# Side-chain requirements for an antibody Fv against a Bacillales DUF2187 protein

The site on this DUF2187 domain-containing protein from Bacillales poses a problem of mixed chemistry. Its helices and neighbouring strands present aliphatic and aromatic side chains among charged and polar ones, so a binder must cover nonpolar surface while accommodating groups that would otherwise be solvated. All complexes described here are modelled, and the binding outcomes are computed from them rather than measured.

Target sequence: MSSYQDFLREKQRIDEYVKNGYKITAVVGTLDGDSVELEKENTGEKQSILLRNADARKYITTLLIKRQLQKQ

Starting Fv: VH: EVQLVQSGAEVKKPGASVKVSCKASGYTFTSYSMHWVRQAPGQGLEWIGYISPYRGKATYRRKFQGRVTMTADTSTSTVYMELSSLRSEDTAVYYCARGLKTGSPGLFLYWGQGTLVTVSS VL: DVQVTQSPSSLSASVGDRVTITCRSSQSLLHLSGVNFLSWYLHKPGKAPQLLIYEASKRASGVPDRFSGSGSGTDFTLTISSLQPEDFATYYCQQYWDEPFTFGQGTKVEIK

Binder residues are labelled HC (heavy chain) or LC (light chain), and unlabelled residues belong to the target. Numbering is sequential along each chain. Each variant is built on the current lead and compared with it, beginning with the starting Fv.

## 1. LC L32Y

Carrying LC L32Y, the Fv is predicted to be a much stronger binder than the starting design. In CDR-L1, LC Leu32 lies against Tyr4, Phe7 and Asp55, and tyrosine keeps the same partners. Its ring and hydroxyl plausibly suit this aromatic and acidic patch better than an aliphatic chain does. Elsewhere, contacts form with Gln68 and Gln70, while LC Ser33 loosens from Tyr59. This variant becomes the current lead.

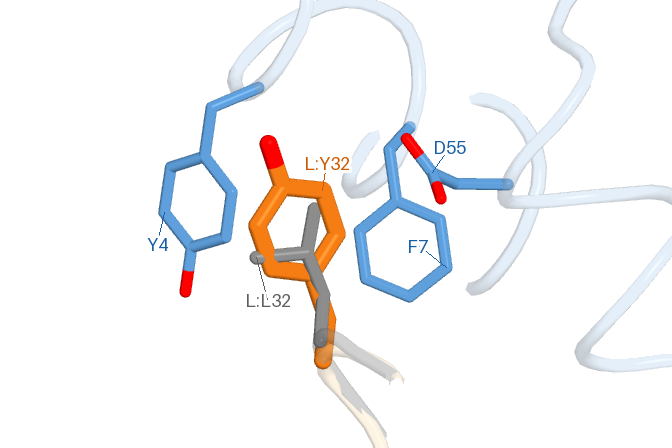
LC L32Y beside Tyr4, Phe7 and Asp55, with the old side chain in gray, the new one in orange and target residues in blue. Only one of the repeated predictions is pictured each time, with dashes for its possible hydrogen bonds; some don't hold up in repeat predictions, and the text doesn't count them.

## 2. HC L100F

If the current lead is edited by HC L100F, it is expected to bind much less strongly. HC Leu100, in CDR-H3, rests against Ile65, Gln68 and Leu69. Phenylalanine loses Leu69, and the light-chain contacts with Gln70 also disappear. A rigid, flat ring may fit this stretch of helix less well than branched leucine, although both are hydrophobic. Leucine is retained.

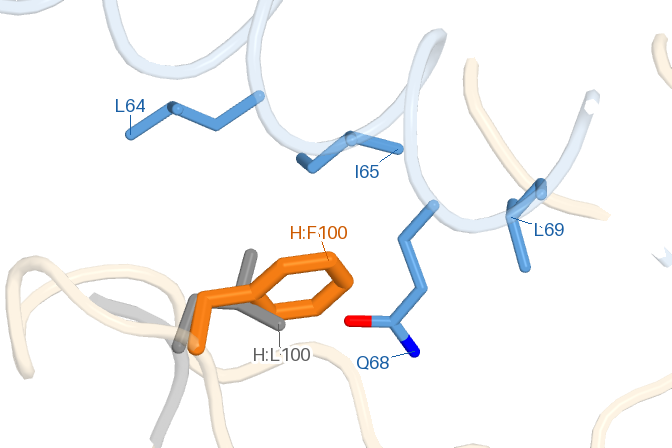
HC L100F with target Leu64, Ile65, Gln68 and Leu69.

## 3. LC S33T

LC S33T is evaluated for its effect on binding, and the prediction is favorable. LC Ser33, in CDR-L1, only grazes Tyr59 and Thr62, whereas threonine settles against Tyr59. The added methyl group probably supplies nonpolar surface for the ring without sacrificing the hydroxyl. The edit joins LC L32Y in the current lead.

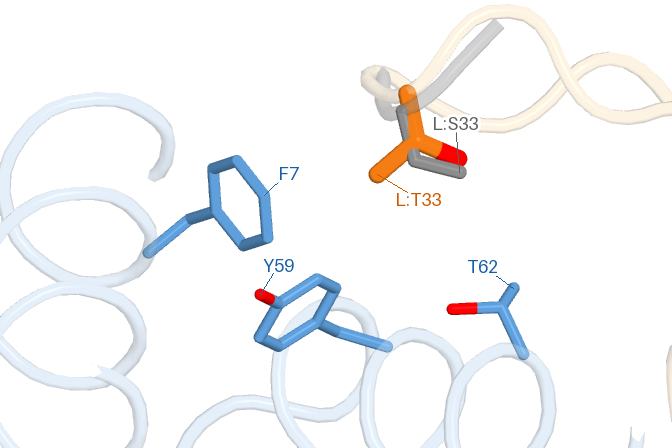
LC S33T with target Phe7, Tyr59 and Thr62.

## 4. LC D98G

With LC D98G, the Fv is predicted to be a far weaker binder than the current lead. LC Asp98, in CDR-L3, forms a salt bridge with Lys58, while glycine makes no persistent target contact. Loss of the charge pair is the likely cost, perhaps compounded by a more flexible loop. A new hydrogen bond from LC His31 to Asp55 does not compensate, and aspartate stays.

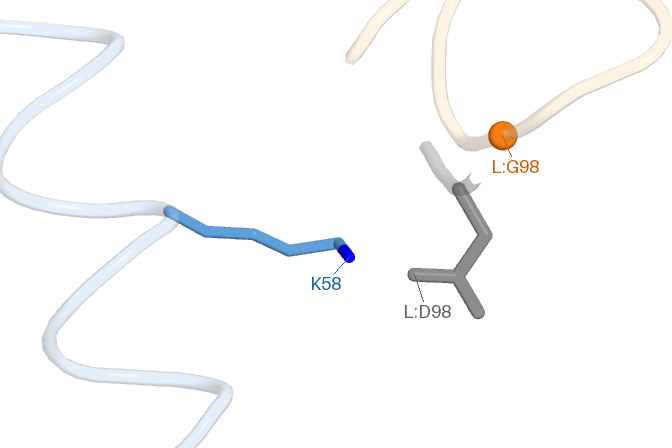
LC D98G with target Lys58.

## 5. LC Y32F

Edited by LC Y32F, the current lead is expected to bind much less strongly. Phenylalanine meets Tyr4, Phe7 and Asp55 just as LC Tyr32 does, so the contacts do not explain the drop. The side chains differ only by a hydroxyl, which suggests a polar contribution, although no specific hydrogen bond is identified. Tyrosine is kept.

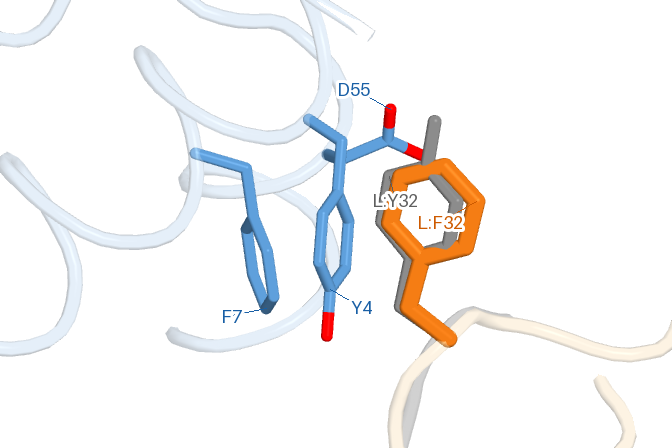
LC Y32F with target Tyr4, Phe7 and Asp55.

## 6. LC Y32R

The computed effect of LC Y32R on binding is unfavorable. Arginine preserves the contacts of LC Tyr32 with Tyr4, Phe7 and Asp55 and adds a salt bridge to Asp55. The LC Trp97 backbone also gains a hydrogen bond to Lys58. These polar gains may only partly repay the loss of a phenolic ring beside the target's aromatics. The edit is not carried forward.

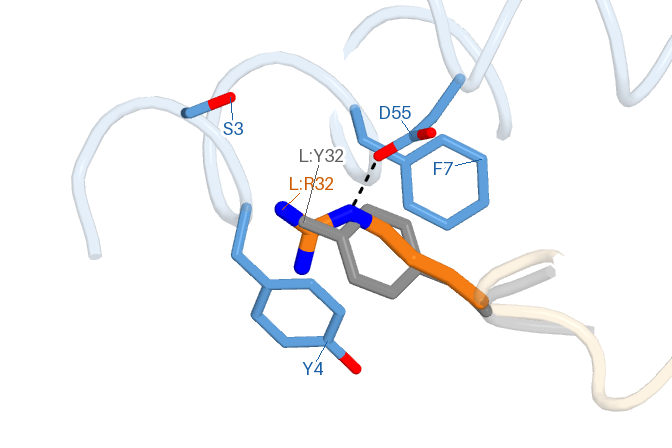
LC Y32R with target Ser3, Tyr4, Phe7 and Asp55.

## 7. HC K101R

Carrying HC K101R, the Fv is predicted to bind about as well as the current lead. HC Lys101, in CDR-H3, hydrogen-bonds through its backbone to Gln68, whereas arginine lies against Thr25 and Leu64. The adjoining loop backbone gains hydrogen bonds to Val27 and Arg57, but HC Thr102 loses contact with Thr25 and Ala26. The charge is conserved and the exchanges appear to cancel, so lysine remains.

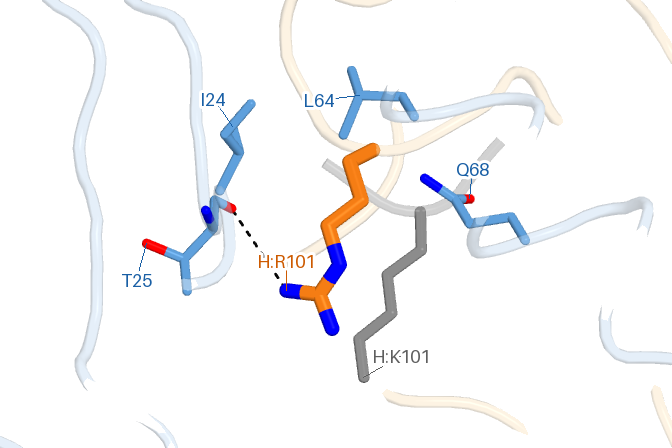
HC K101R with target Ile24, Thr25, Leu64 and Gln68.

## 8. LC H31D

If LC H31D is introduced, the Fv is expected to bind less strongly. LC His31, in CDR-L1, nestles among Phe7, Asp55, Lys58 and Tyr59 and hydrogen-bonds to the Asp55 backbone. Aspartate retains only Lys58, probably because it is too small to span the pocket. LC Thr33 picks up Phe7 and Lys11, which may soften the loss. Histidine is retained.

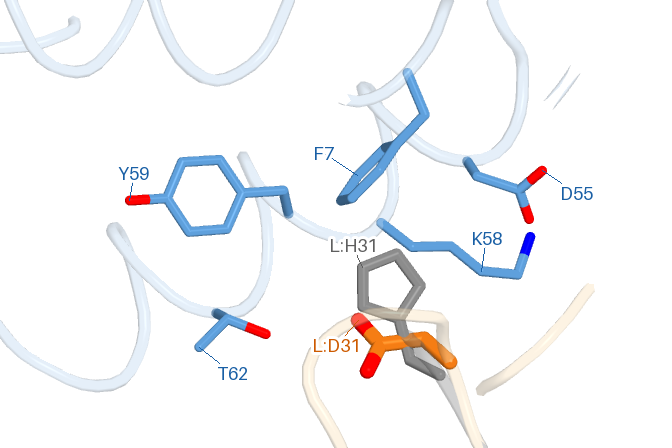
LC H31D with target Phe7, Asp55, Lys58, Tyr59 and Thr62.

## 9. LC Y32D

LC Y32D is assessed for its effect on binding, and the prediction is strongly unfavorable. Of the partners of LC Tyr32, aspartate stays packed against Tyr4 alone, and it brings a negative charge close to Asp55. Reduced aromatic contact and electrostatic repulsion probably both contribute. The current lead is unchanged.

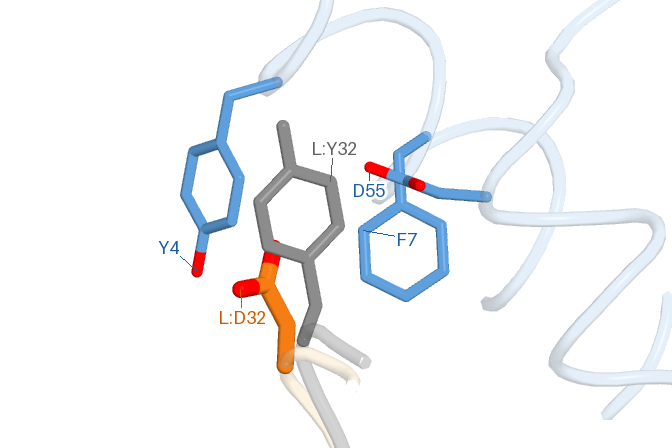
LC Y32D with target Tyr4, Phe7 and Asp55.

## 10. LC Y32N

With LC Y32N, the Fv is predicted to be a much weaker binder than the current lead. Asparagine touches Phe7 and hydrogen-bonds to Asp55, but gives up the contact that LC Tyr32 makes with Tyr4. Taken with the other substitutions here, this suggests that the position needs both broad packing surface and a polar tip. Tyrosine offers both and is kept.

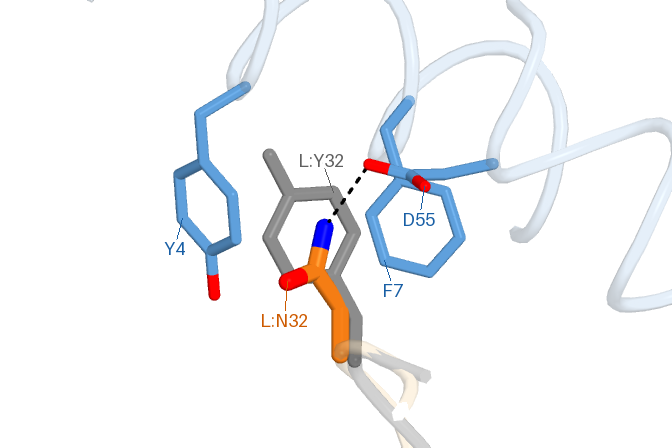
LC Y32N with target Tyr4, Phe7 and Asp55.

## 11. LC H31Y

Edited by LC H31Y, the current lead is expected to bind far less strongly. Compared with LC His31, tyrosine adds contact with Thr62 and a hydrogen bond to the Tyr59 backbone, but leaves Phe7. Its neighbours also suffer, as LC Tyr32 loses Asp55 and LC Thr33 loses Tyr59. The larger ring seems to make its own contacts at the expense of the rest of CDR-L1. Histidine stays.

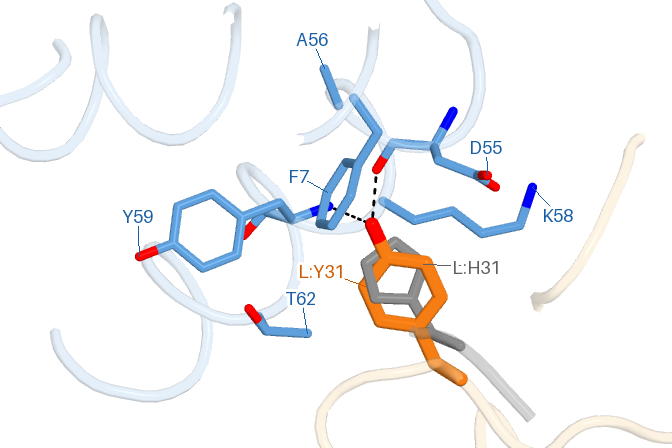
LC H31Y with target Phe7, Asp55, Lys58, Tyr59 and Thr62.

## 12. LC F37H

For LC F37H, the computed effect on binding is strongly unfavorable. LC Phe37, in CDR-L1, covers Lys58, Thr61 and Thr62, whereas histidine reaches only Lys58. The smaller, more polar ring is probably a poor cover for the nonpolar parts of the threonines. Phenylalanine is retained.

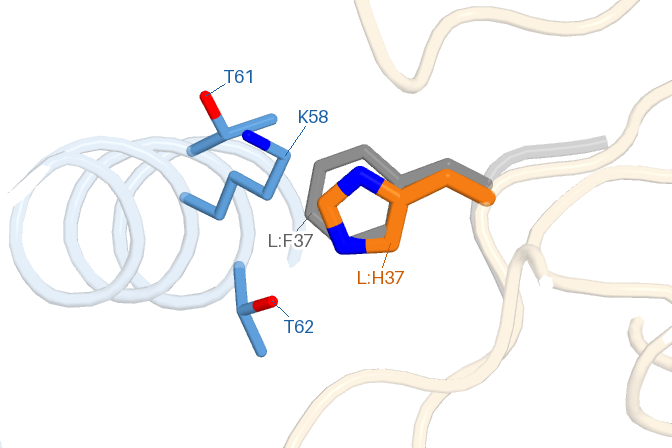
LC F37H with target Lys58, Thr61 and Thr62.

## 13. HC L100Q

Carrying HC L100Q, the Fv is predicted to be a far weaker binder than the current lead. Glutamine touches and hydrogen-bonds to Gln68 but abandons Ile65 and Leu69, the hydrophobic partners of HC Leu100. Nearby, HC Lys101 loses its backbone bond to Gln68, and HC Thr102 loses Thr25 and Ala26. An amide appears unable to replace the aliphatic packing that helps seat this loop. The edit is set aside.

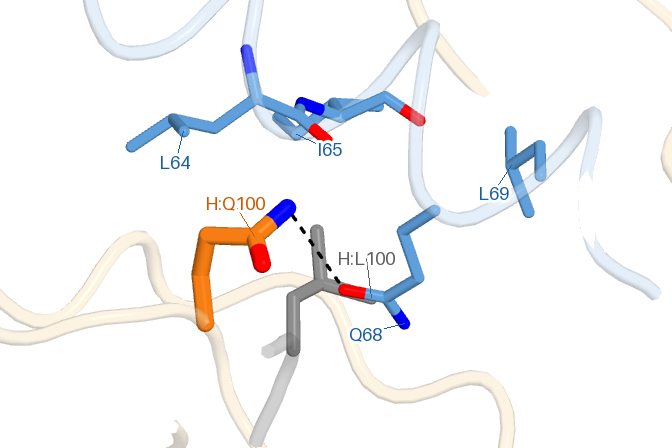
HC L100Q with target Leu64, Ile65, Gln68 and Leu69.

## 14. LC Y54A

If LC Y54A is introduced, the Fv is expected to bind much less strongly. Although it is a framework residue, LC Tyr54 lies across Ile65, Leu69 and Gln70, while alanine scarcely reaches Leu69. HC Leu100 also loses Leu69, so removing the ring probably uncovers a hydrophobic patch shared by both chains. New contact between LC Glu55 and Ile65 does not make up for it, and tyrosine stays.

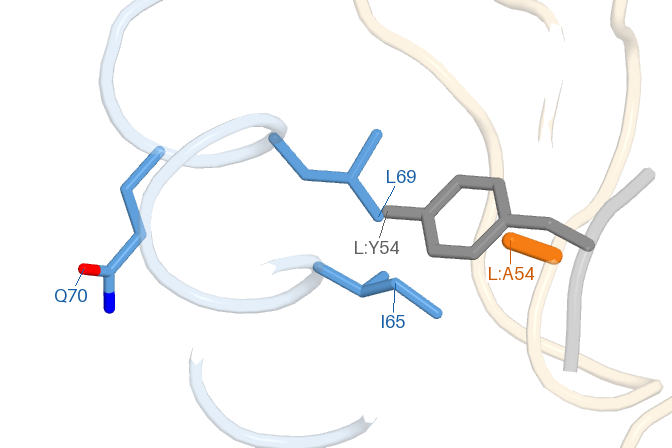
LC Y54A with target Ile65, Leu69 and Gln70.

## 15. HC P105F

HC P105F is evaluated for its effect on binding, and the prediction is strongly favorable. HC Pro105, in CDR-H3, touches only Thr61. Phenylalanine keeps that contact and extends to Val27, Arg57, Ile60 and Leu64, apparently filling a largely hydrophobic recess between helix and strand. Replacing proline may also free the loop backbone.

The surrounding interface shifts as well. HC Tyr54 gains contact with Ala26 and Val28 and a hydrogen bond to Glu37, while HC Leu100 loses Leu69, HC Lys101 its bond to Gln68, and HC Thr102 its contact with Thr25. This variant becomes the current lead.

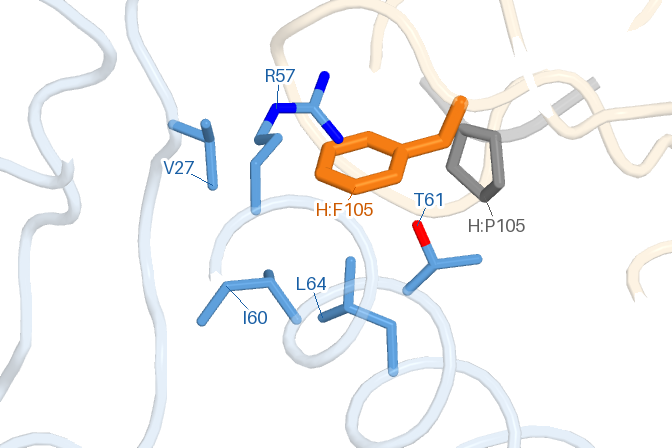
HC P105F with target Val27, Arg57, Ile60, Thr61 and Leu64.

## 16. HC L100T

With HC L100T, the Fv is predicted to be a much weaker binder. In the current lead, HC Leu100 rests on Leu64 and Ile65 and hydrogen-bonds through its backbone to Gln68. The threonine variant cannot be placed reliably on the target, so its contacts are unknown. A shorter, more polar side chain might cover the helix poorly, but that explanation is tentative. Leucine is retained.

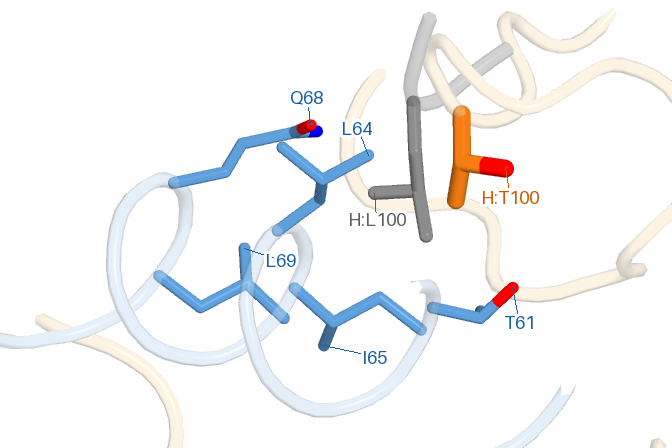
HC L100T with target Thr61, Leu64, Ile65, Gln68 and Leu69.

## The resulting design

The best design in the series is LC L32Y + LC S33T + HC P105F. It is predicted to bind far more strongly than the starting Fv, and its interface is modelled with confidence.

Final Fv: VH: EVQLVQSGAEVKKPGASVKVSCKASGYTFTSYSMHWVRQAPGQGLEWIGYISPYRGKATYRRKFQGRVTMTADTSTSTVYMELSSLRSEDTAVYYCARGLKTGSFGLFLYWGQGTLVTVSS VL: DVQVTQSPSSLSASVGDRVTITCRSSQSLLHYTGVNFLSWYLHKPGKAPQLLIYEASKRASGVPDRFSGSGSGTDFTLTISSLQPEDFATYYCQQYWDEPFTFGQGTKVEIK

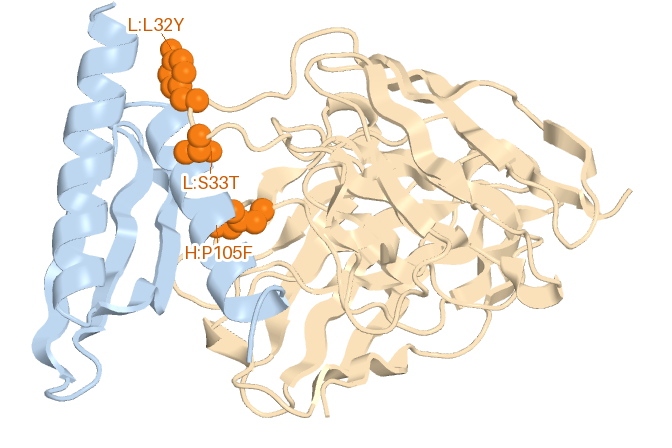
The final complex, with the target in pale blue, the binder in pale orange and the side chains that differ from the start as orange spheres.

## What this target wants from a binder

In CDR-L1, the predictions favor closely matched rings: histidine at LC 31 among Phe7, Asp55, Lys58 and Tyr59, tyrosine at LC 32 against Tyr4, Phe7 and Asp55, and phenylalanine at LC 37 over Thr61 and Thr62. They also favor threonine at LC 33 beside Tyr59, and aspartate at LC 98 to pair with Lys58.

On the more hydrophobic part of the site, they favor a large aromatic at HC 105 between Val27 and the helix, leucine at HC 100 against Ile65, and the framework tyrosine at LC 54 over Ile65 and Leu69. HC 101 accepts either lysine or arginine.

The predictions disfavor stripping the side chain from LC 54 or LC 98, putting a more polar residue at HC 100 or LC 37, and enlarging HC 100 or LC 31. Aspartate at LC 31 or LC 32 is also best avoided, as is removing the LC Tyr32 hydroxyl. An added hydrogen bond or salt bridge is not expected to help when it comes at the cost of a well-fitted side chain.